# Nanobody recognition of a RelE/ParE family toxin

The target was a type II toxin-antitoxin system RelE/ParE family toxin from a Candidatus Bathyarchaeota archaeon.

Target sequence: MTYTVLLSRQAENFYKKLNTPLKDKVREALIALQNQPRLGKPLHGDLKGNYSIRIGKIRIIYSVSEKDKTIYTVAIGPRKTVYQK

Starting nanobody, numbered sequentially along the chain: QVQLVESGGGLVQAGGSLRLSCAASGRTSSIYFVGWFRQAQGKEREFVATIAWTLGITYYTNSVKGRFTISRDDATNTVYLQMNSLKPEDTAIYYCAALVKFRPVRISRASSYDYWGQGTQVTVSS

Here is the predicted structure of the unmutated complex.
């Protein structure tokens, strides 16, 4: 069973600006998450209920809906800023 | 336009080890995963293991966990399957396969893989 991955507007916009090697790495990670949704590190505080997966200097922040069988990608961006939005 | 060539198969006694190689060439920058599948005589092709091409995240079928290790050498674009503690039920033709299209897929399903090698025979004698 695999999960659907949906990107937020912020995540999609940031993804589109990535160079090709980084786009490919993000695509790999999204495929992995479809098969192992809790692969990422659980987040705490204001982001509790979300997960983070690291790709070099950028992060993917996401949540998992078991009801929808969906991974909601909330943000993609640099570590310093991705946790602020 | 990815070509895959398997090697390393052969005959081995139960309890022994073999290392399979899958050399990738062509447009290898488009690869997301390389996996190993196997097909025993009279059976359907089954998933063995797969690895994310750049991130190195691995997945294994339950029957091989702890015995098989999948890895990748960045310098040579080669994926390995180290098979330890081999059993007669591991006897099969082993195929490597590359997933290159980004779409919703199961990485443990053969239909998710776009390019395939010719296969290498592994025979484990009791």
């Amino acid at each position: 069973m695999t999960y659907t991955v949906l990107l937020s507007r912020q995540a999609e916009n940031f993804y589109k600006k990535l160079n090709t090697p980084l786009k490919d790495k993000v695509r790999e990670a999204l495929i992995a998450l479809q098969n192992q949704p809790r692969l990422g590190k659980p987040l705490h505080g204001d982001l509790k209920g979300n997960y983070s997966i690291r790709i070099g200097k950028i992060r993917i922040i996401y949540s998992v809906s078991e009801k929808d069988k969906t991974i909601y990608t909330v943000a993609i961006g640099p570590r310093k800023t991705v946790y602020q939005k | 336009q990815v070509q895959l060539v398997e090697s390393g198969g052969g005959l081995v006694q139960a309890g022994g080890s073999l290392r399979l190689s899958c050399a990738a060439s062509g447009r290898t920058s488009s690869i997301y995963f390389v996996g190993w599948f196997r097909q025993a005589q009279g059976k359907e092709r089954e998933f063995v293991a797969t690895i994310a091409w750049t991130l190195g995240i691995t997945y294994y079928t339950n029957s091989v966990k702890g015995r098989f290790t999948i890895s990748r050498d960045d310098a040579t674009n080669t994926v390995y399957l180290q098979m330890n503690s081999l059993k007669p039920e591991d006897t099969a033709i082993y195929y490597c396969a590359a997933l290159v299209k980004f779409r919703p897929v199961r990485i443990s399903r053969a239909s998710s893989y776009d390019y395939w090698g010719q296969g290498t025979q592994v025979t484990v004698s009791s």

All structures and changes in binding described here were predicted by computer, and none was measured in an experiment.

## The three binder loops

The first variant combined S29->Y in the binder's CDR1 with F102->E in CDR3, and it ranked lower than the starting design. Neither sequence could be placed on the target with confidence, so there were no dependable contacts to explain the difference. The starting sequence remained the working design.

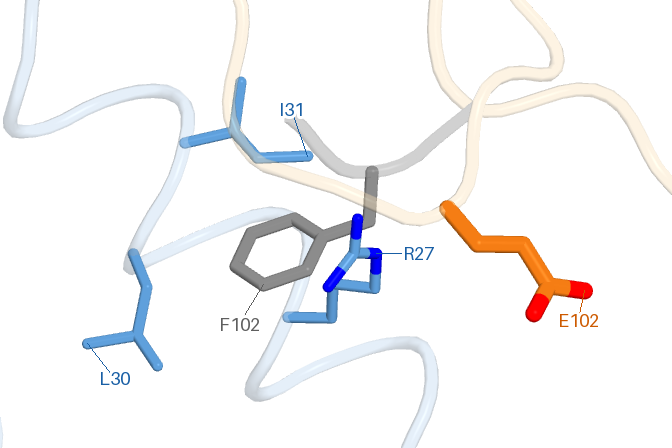
The binder change F102->E near target R27, L30 and I31, with the old side chain in gray, the new one in orange and target residues in blue. These views use one predicted model apiece and draw its polar contacts as dashes; the text goes by what most predictions agree on, which may be fewer bonds.

With T54->A in CDR2 and R109->K in CDR3, predicted affinity rose. The binder now had a credible pose, in which A54 lay against target K25 and its backbone formed a hydrogen bond to target E28. K109 made no consistent contact. A small side chain at 54 may have let the loop approach the target helix closely, although the two changes were not tested apart. Both were carried forward.

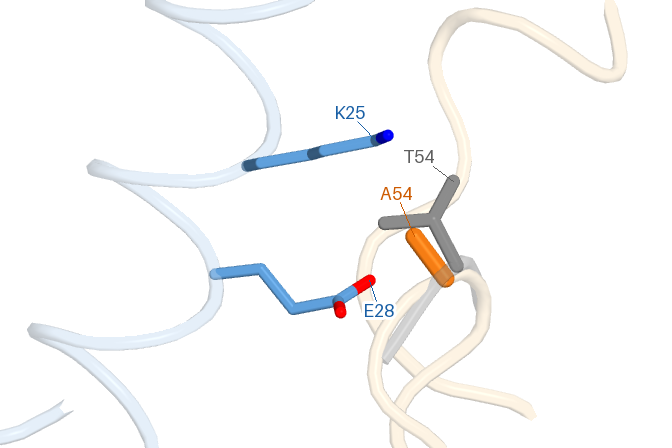
T54->A in the binder, with target K25 and E28.

A variant with two CDR2 changes, A52->S and Y59->L, ranked higher again. Binder A52 had simply rested against target E28, whereas serine kept that contact and added a hydrogen bond, as a small hydroxyl group beside a carboxylate readily can. Binder Y59 had hydrogen-bonded to the backbone of target A32 and touched N35 and Q36, and leucine retained only the Q36 contact. The new bond at 52 was a plausible source of the gain, but it was not isolated. Both changes entered the working design.

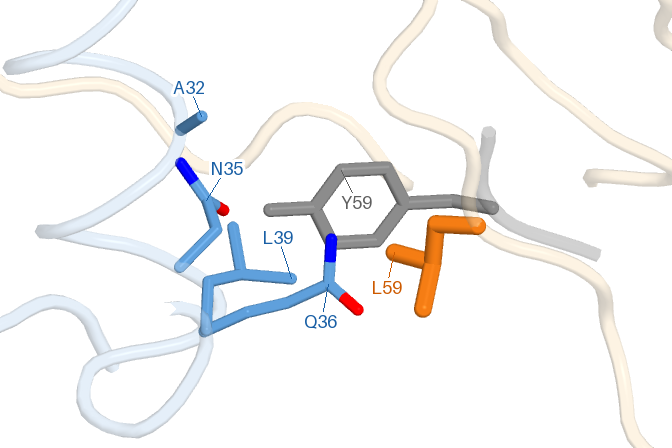
Y59->L in the binder, with target A32, N35, Q36 and L39.

## The helix face around target E28

Predicted affinity fell sharply when Y32->W in CDR1 was paired with L59->F in CDR2. Binder Y32 had lain across target D24, R27, E28 and I31, and L59 against target Q36. With larger side chains at both sites, the binder no longer had a reliable pose. Tryptophan may have been too bulky for the helix face, though the phenylalanine could also have contributed. The pair was discarded.

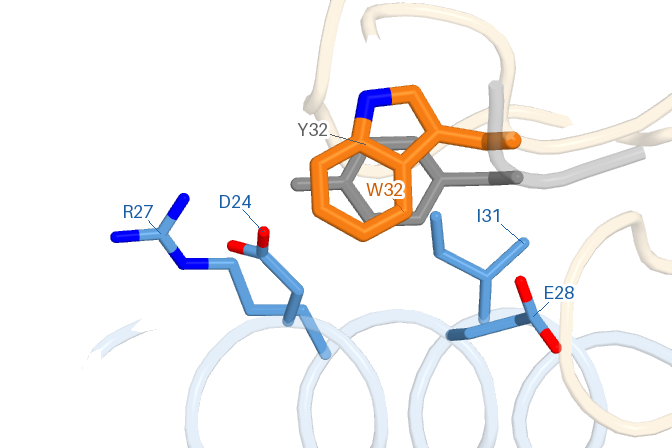
Y32->W in the binder, with target D24, R27, E28 and I31.

The combination of Y32->L with S108->P in CDR3 ranked far lower than the working design. It replaced the same tyrosine on the helix and put a rigid residue where serine had made no lasting target contact. The model could not settle on a pose, which left it unclear whether one change or their combination was responsible. The working design kept Y32 and S108.

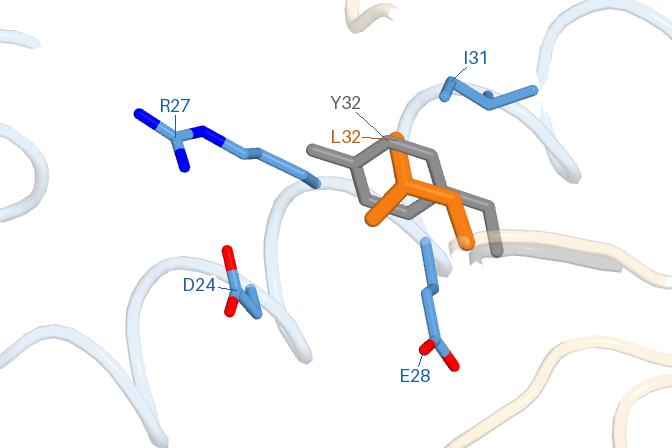
Y32->L in the binder, with target D24, R27, E28 and I31.

Next came S52->A together with R103->S in CDR3, and predicted affinity fell steeply. Alanine could not supply the hydrogen bond that binder S52 had made to target E28, and it only grazed that residue. Position 103 changed little, from faint contacts with target I31 and Q34 to a faint one with Q34 alone. Binder Y32 gained a hydrogen bond to target R27, but the variant was still rejected. Together with the earlier gain, this suggested that the serine hydroxyl at 52 mattered.

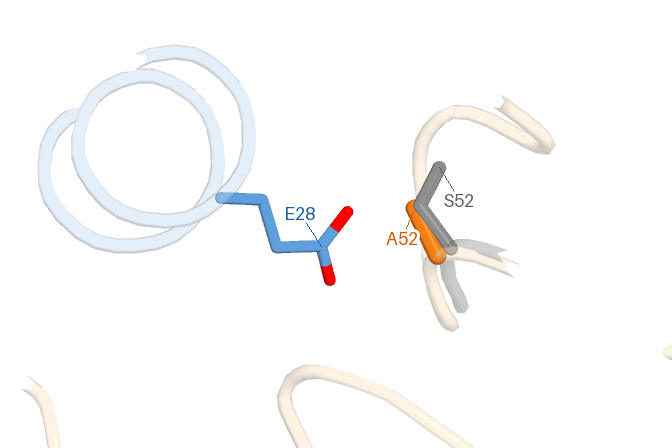
S52->A in the binder, with target E28.

## CDR3 beside target R27 and Q34

Three CDR3 changes, R103->S, R106->E and S108->P, gave a variant that ranked far higher. The binder shifted on the target. Its R103 had brushed target I31 and Q34, and its R106 had lain against target M1 and T2, whereas S103 and E106 each made only slight contact with target R27. Position 108, previously without a regular partner, now set its proline ring against target I31 and formed a backbone hydrogen bond to Q34.

Elsewhere, binder Y32 gained hydrogen bonds to target D24 and R27, and binder F33 met target E28. Binder L55 lost its packing against E28, and binder F102 left R27 and I31. Removing two arginines and adding a glutamate made the loop less positive, which may have eased its approach to R27, while proline may have steadied its shape. No single change could be credited, and all three were kept.

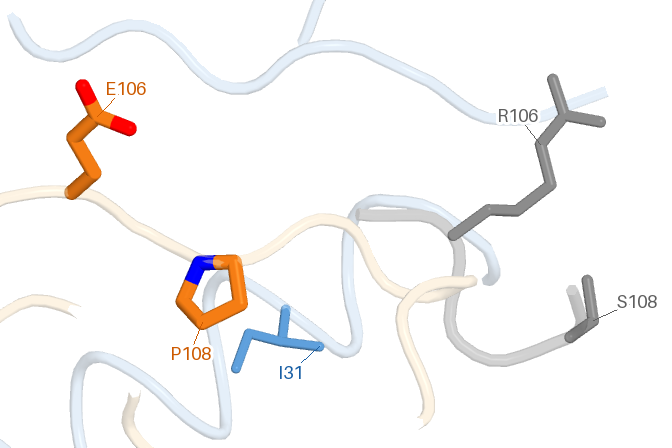
R106->E and S108->P with target I31, the old binder laid onto the new pose.

S103->K with K109->Y, both in CDR3, brought a large fall in predicted affinity. The old residues had been marginal to the interface, with S103 just reaching target R27 and K109 just reaching target Q34, yet the variant had no trustworthy pose. A positive charge near R27 might have been unfavorable, but such light contacts did not account for so large an effect. Neither change was retained.

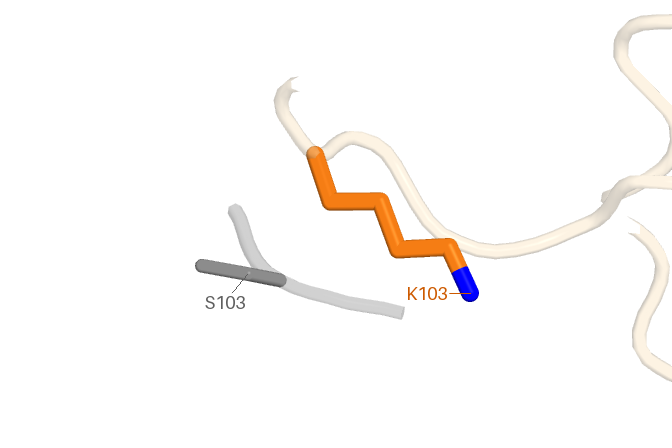
S103->K, with the variant laid onto the earlier design's pose and no target residue close enough to be drawn.

The variant carrying S103->R and E106->K ranked much lower. Both positions gave up their light contact with target R27, as R103 brushed target I31 and Q34 and K106 lay against target T2. The pose shifted, returning binder F102 to R27 and I31 and bringing binder L55 against target I55. Contacts were lost between binder F33 and target E28, binder L59 and target N35, and binder L99 and target I31. Much of this resembled the earlier arrangement with two arginines, which suggested that positive charges at 103 and 106 together favored the poorer pose. S103 and E106 stayed.

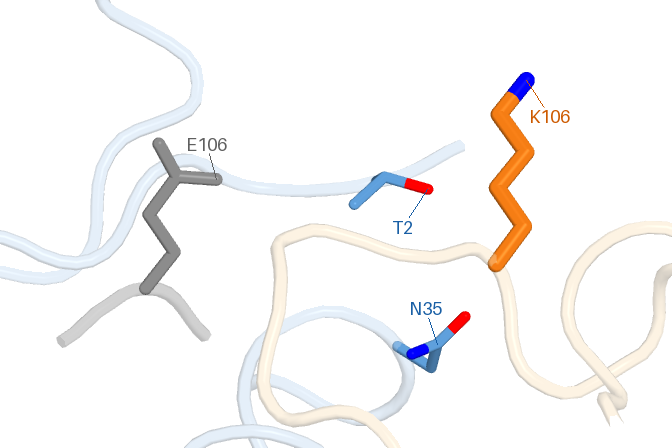
E106->K with target T2 and N35, the old binder laid onto the new pose.

## Binder positions 59 and 32

On its own, L59->Y left predicted affinity essentially unchanged. Leucine and tyrosine both lay against target N35 and Q36, so the ring and its hydroxyl found no additional partner. This CDR2 position appeared to accept either side chain, and the working design kept leucine.

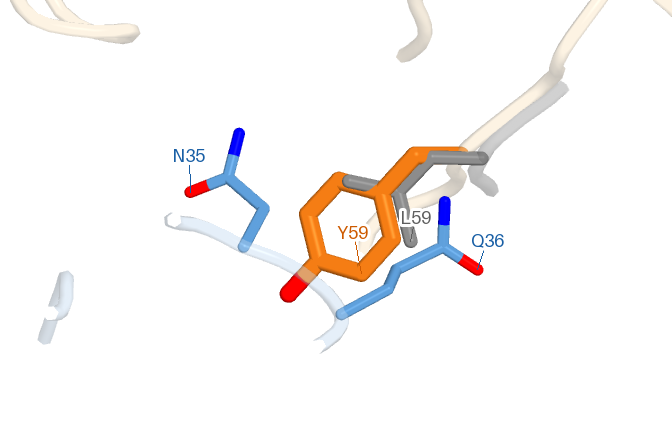
L59->Y in the binder, with target N35 and Q36.

The single change Y32->G ranked far lower. Binder Y32 had covered target D24, R27, E28 and I31 and hydrogen-bonded to the first two, and with glycine no dependable pose remained. Removing the side chain probably left a gap over the helix and may also have loosened CDR1. The change was rejected.

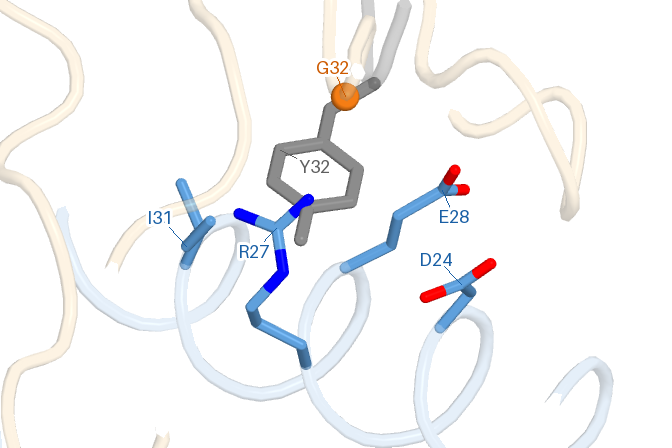
Y32->G in the binder, with target D24, R27, E28 and I31.

When Y32->L was made alone, predicted affinity rose. Leucine covered the same four target residues while giving up both hydrogen bonds. New contacts appeared elsewhere: the backbone of binder W53 bonded to target E28, binder K101 lay against target R27, and binder V105 reached target K16. A compact hydrophobic side chain could evidently fit against I31 and the nonpolar stems of the charged residues, and it may have let the other loops settle closer.

L32 joined the working design. The same change had fared badly alongside S108->P while the binder still carried R103 and R106, so its value appeared to depend on the rest of CDR3.

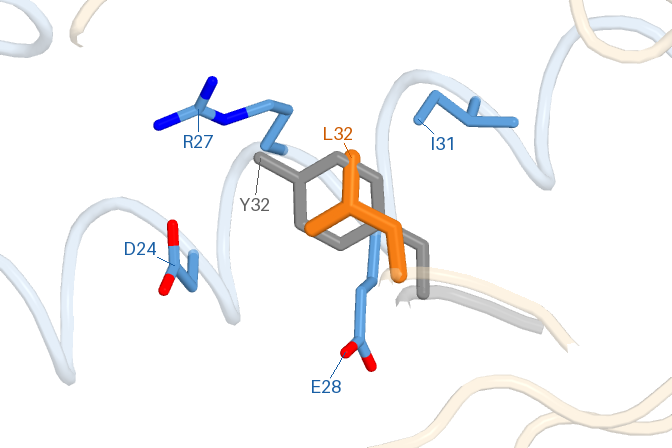
Y32->L in the binder, with target D24, R27, E28 and I31.

## CDR2 and CDR3 along the helix

A CDR3 variant with K101->N and P108->Y ranked far below the working design. Binder K101 had formed a salt bridge with target D24, despite lying close to the like charge of R27. Binder P108 had rested on target R27 and I31, with a backbone hydrogen bond to Q34. The variant removed both the charge and the rigid ring, and its placement became uncertain. Either loss could have been responsible, and both changes were dropped.

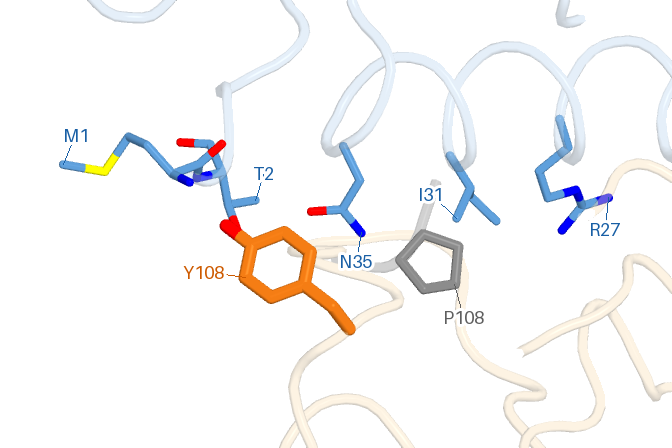
P108->Y with target M1, T2, R27, I31 and N35, the variant laid onto the earlier design's pose.

Predicted affinity fell with A54->R and I57->L in CDR2 plus P104->E in CDR3. Like alanine, R54 touched target K25 and kept a backbone bond to E28, and it added salt bridges to D24 and E28. However, L57 held only target L39, where isoleucine had also touched target A32. E104 lost the backbone hydrogen bond that proline had made to target R27.

The pose moved as well, bringing binder L55 onto target A29 and binder F102 onto target R27 and L30. Binder F33 left target A32, binder L99 left target I31, and binder W53 lost its backbone bond to E28. The new salt bridges apparently did not compensate for the disturbed fit, and the variant was set aside.

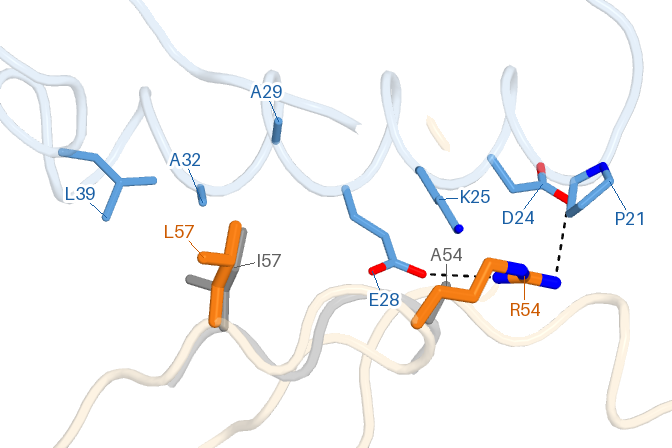
A54->R and I57->L in the binder, with target P21, D24, K25, E28, A29, A32 and L39.

A110->V in CDR3 ranked about level with the working design. Valine preserved alanine's contact and backbone hydrogen bond with target Q34 and also reached I31 and N35. Meanwhile, binder L59 lost its packing against target N35, and binder K101 its packing against target D24. The gains and losses may have canceled, and alanine was retained.

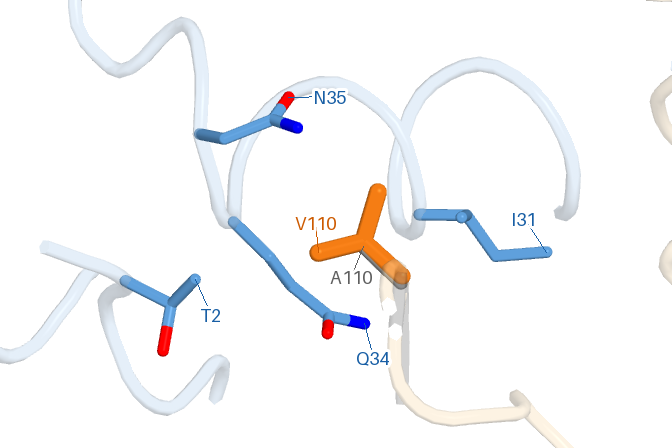
A110->V in the binder, with target T2, I31, Q34 and N35.

Pairing L99->E with P108->Q in CDR3 caused a steep fall in predicted affinity. Binder L99 and P108 had both lain against target I31, and the variant could not be positioned with confidence. Charged or polar groups are poor partners for an isoleucine, and losing proline may also have relaxed the loop. Their separate effects were unknown, and neither change was kept.

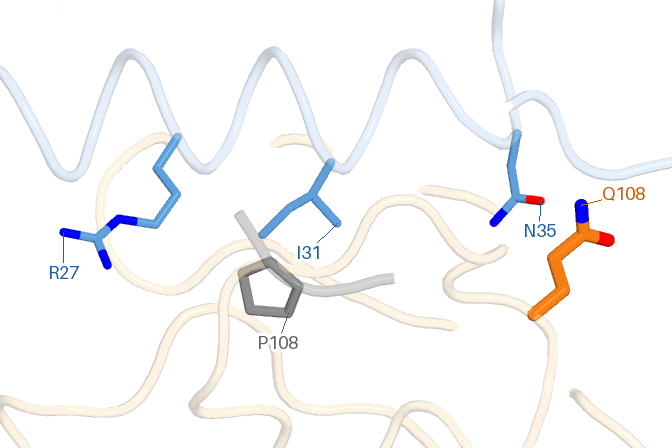
P108->Q with target R27, I31 and N35, the variant laid onto the earlier design's pose.

With L32->F in CDR1 and P104->H in CDR3, the binder ranked much lower. L32 had covered target D24, R27, E28 and I31, and the backbone of P104 had bonded to R27, but the variant had no reliable pose. Since the similarly sized tyrosine had been accommodated at 32, bulk alone was an unconvincing explanation, and losing the proline may have mattered. The working design stayed as it was.

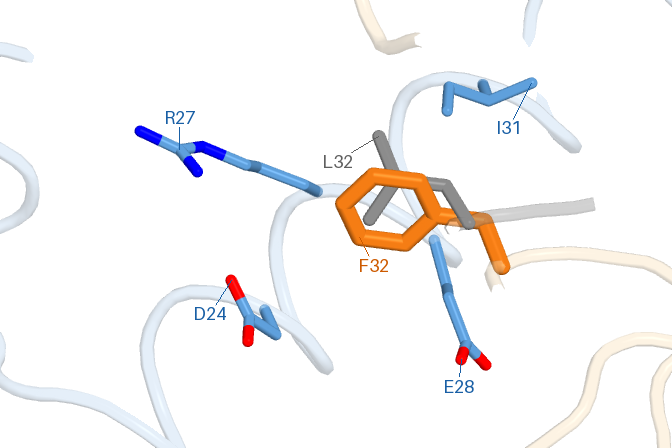
L32->F in the binder, with target D24, R27, E28 and I31.

Predicted affinity fell greatly with the lone CDR2 change T58->Y. Binder T58 had engaged target Q36 only through a backbone hydrogen bond, which tyrosine could in principle also make, yet the pose became uncertain. The contacts did not explain this, although an effect on the loop's shape was possible. Threonine was kept.

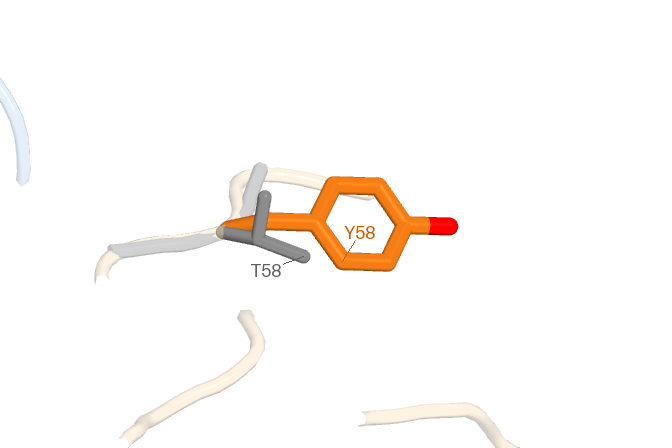
T58->Y, with the variant laid onto the earlier design's pose and no target residue close enough to be drawn.

## The interface as a whole

The best design carried Y32->L, A52->S, T54->A, Y59->L, R103->S, R106->E, S108->P and R109->K. It ranked far higher than the starting nanobody and had a confidently predicted interface.

Final sequence: QVQLVESGGGLVQAGGSLRLSCAASGRTSSILFVGWFRQAQGKEREFVATISWALGITLYTNSVKGRFTISRDDATNTVYLQMNSLKPEDTAIYYCAALVKFSPVEIPKASSYDYWGQGTQVTVSS

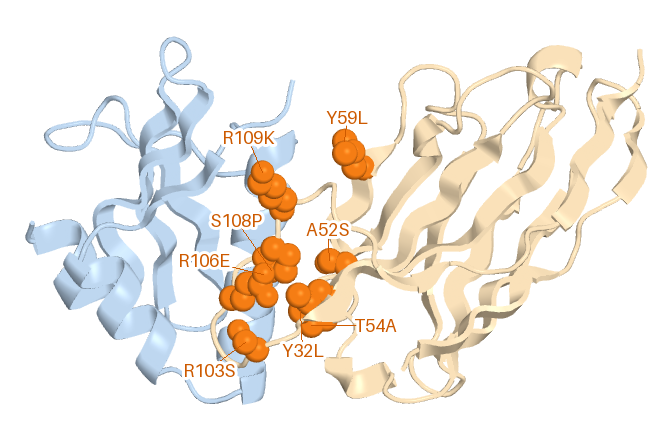
The whole final complex, with the target in pale blue, the binder in pale orange and the side chains that differ from the start as orange spheres.

The predictions favored a close fit to the target helix from D24 to N35. Target I31 was surrounded by the nonpolar binder residues L32, F33, L99 and P108, with leucine preferred at 32 once CDR3 had changed. Target E28 was held by the hydroxyl of binder S52 and the backbone of residues 53 to 55, with a small alanine at 54. Nearby, binder K101 supplied a positive partner for target D24.

In CDR3, the favored loop had serine at 103, glutamate at 106 and prolines at 104 and 108. It made backbone hydrogen bonds to target Y15, R27 and Q34, while binder I107 lay against target L7, Y15 and L30. Binder position 59 accepted leucine or tyrosine, and 110 accepted alanine or valine.

The predictions argued against glycine at binder position 32, tyrosine at 58, and positive charges at both 103 and 106. Variants that removed S52, L99, K101 or either proline also ranked lower, as did those with tryptophan or phenylalanine at 32, though each carried other changes. Overall, the predictions favored nonpolar cover for target I31 and loops that kept their backbone hydrogen bonds over extra salt bridges or larger side chains.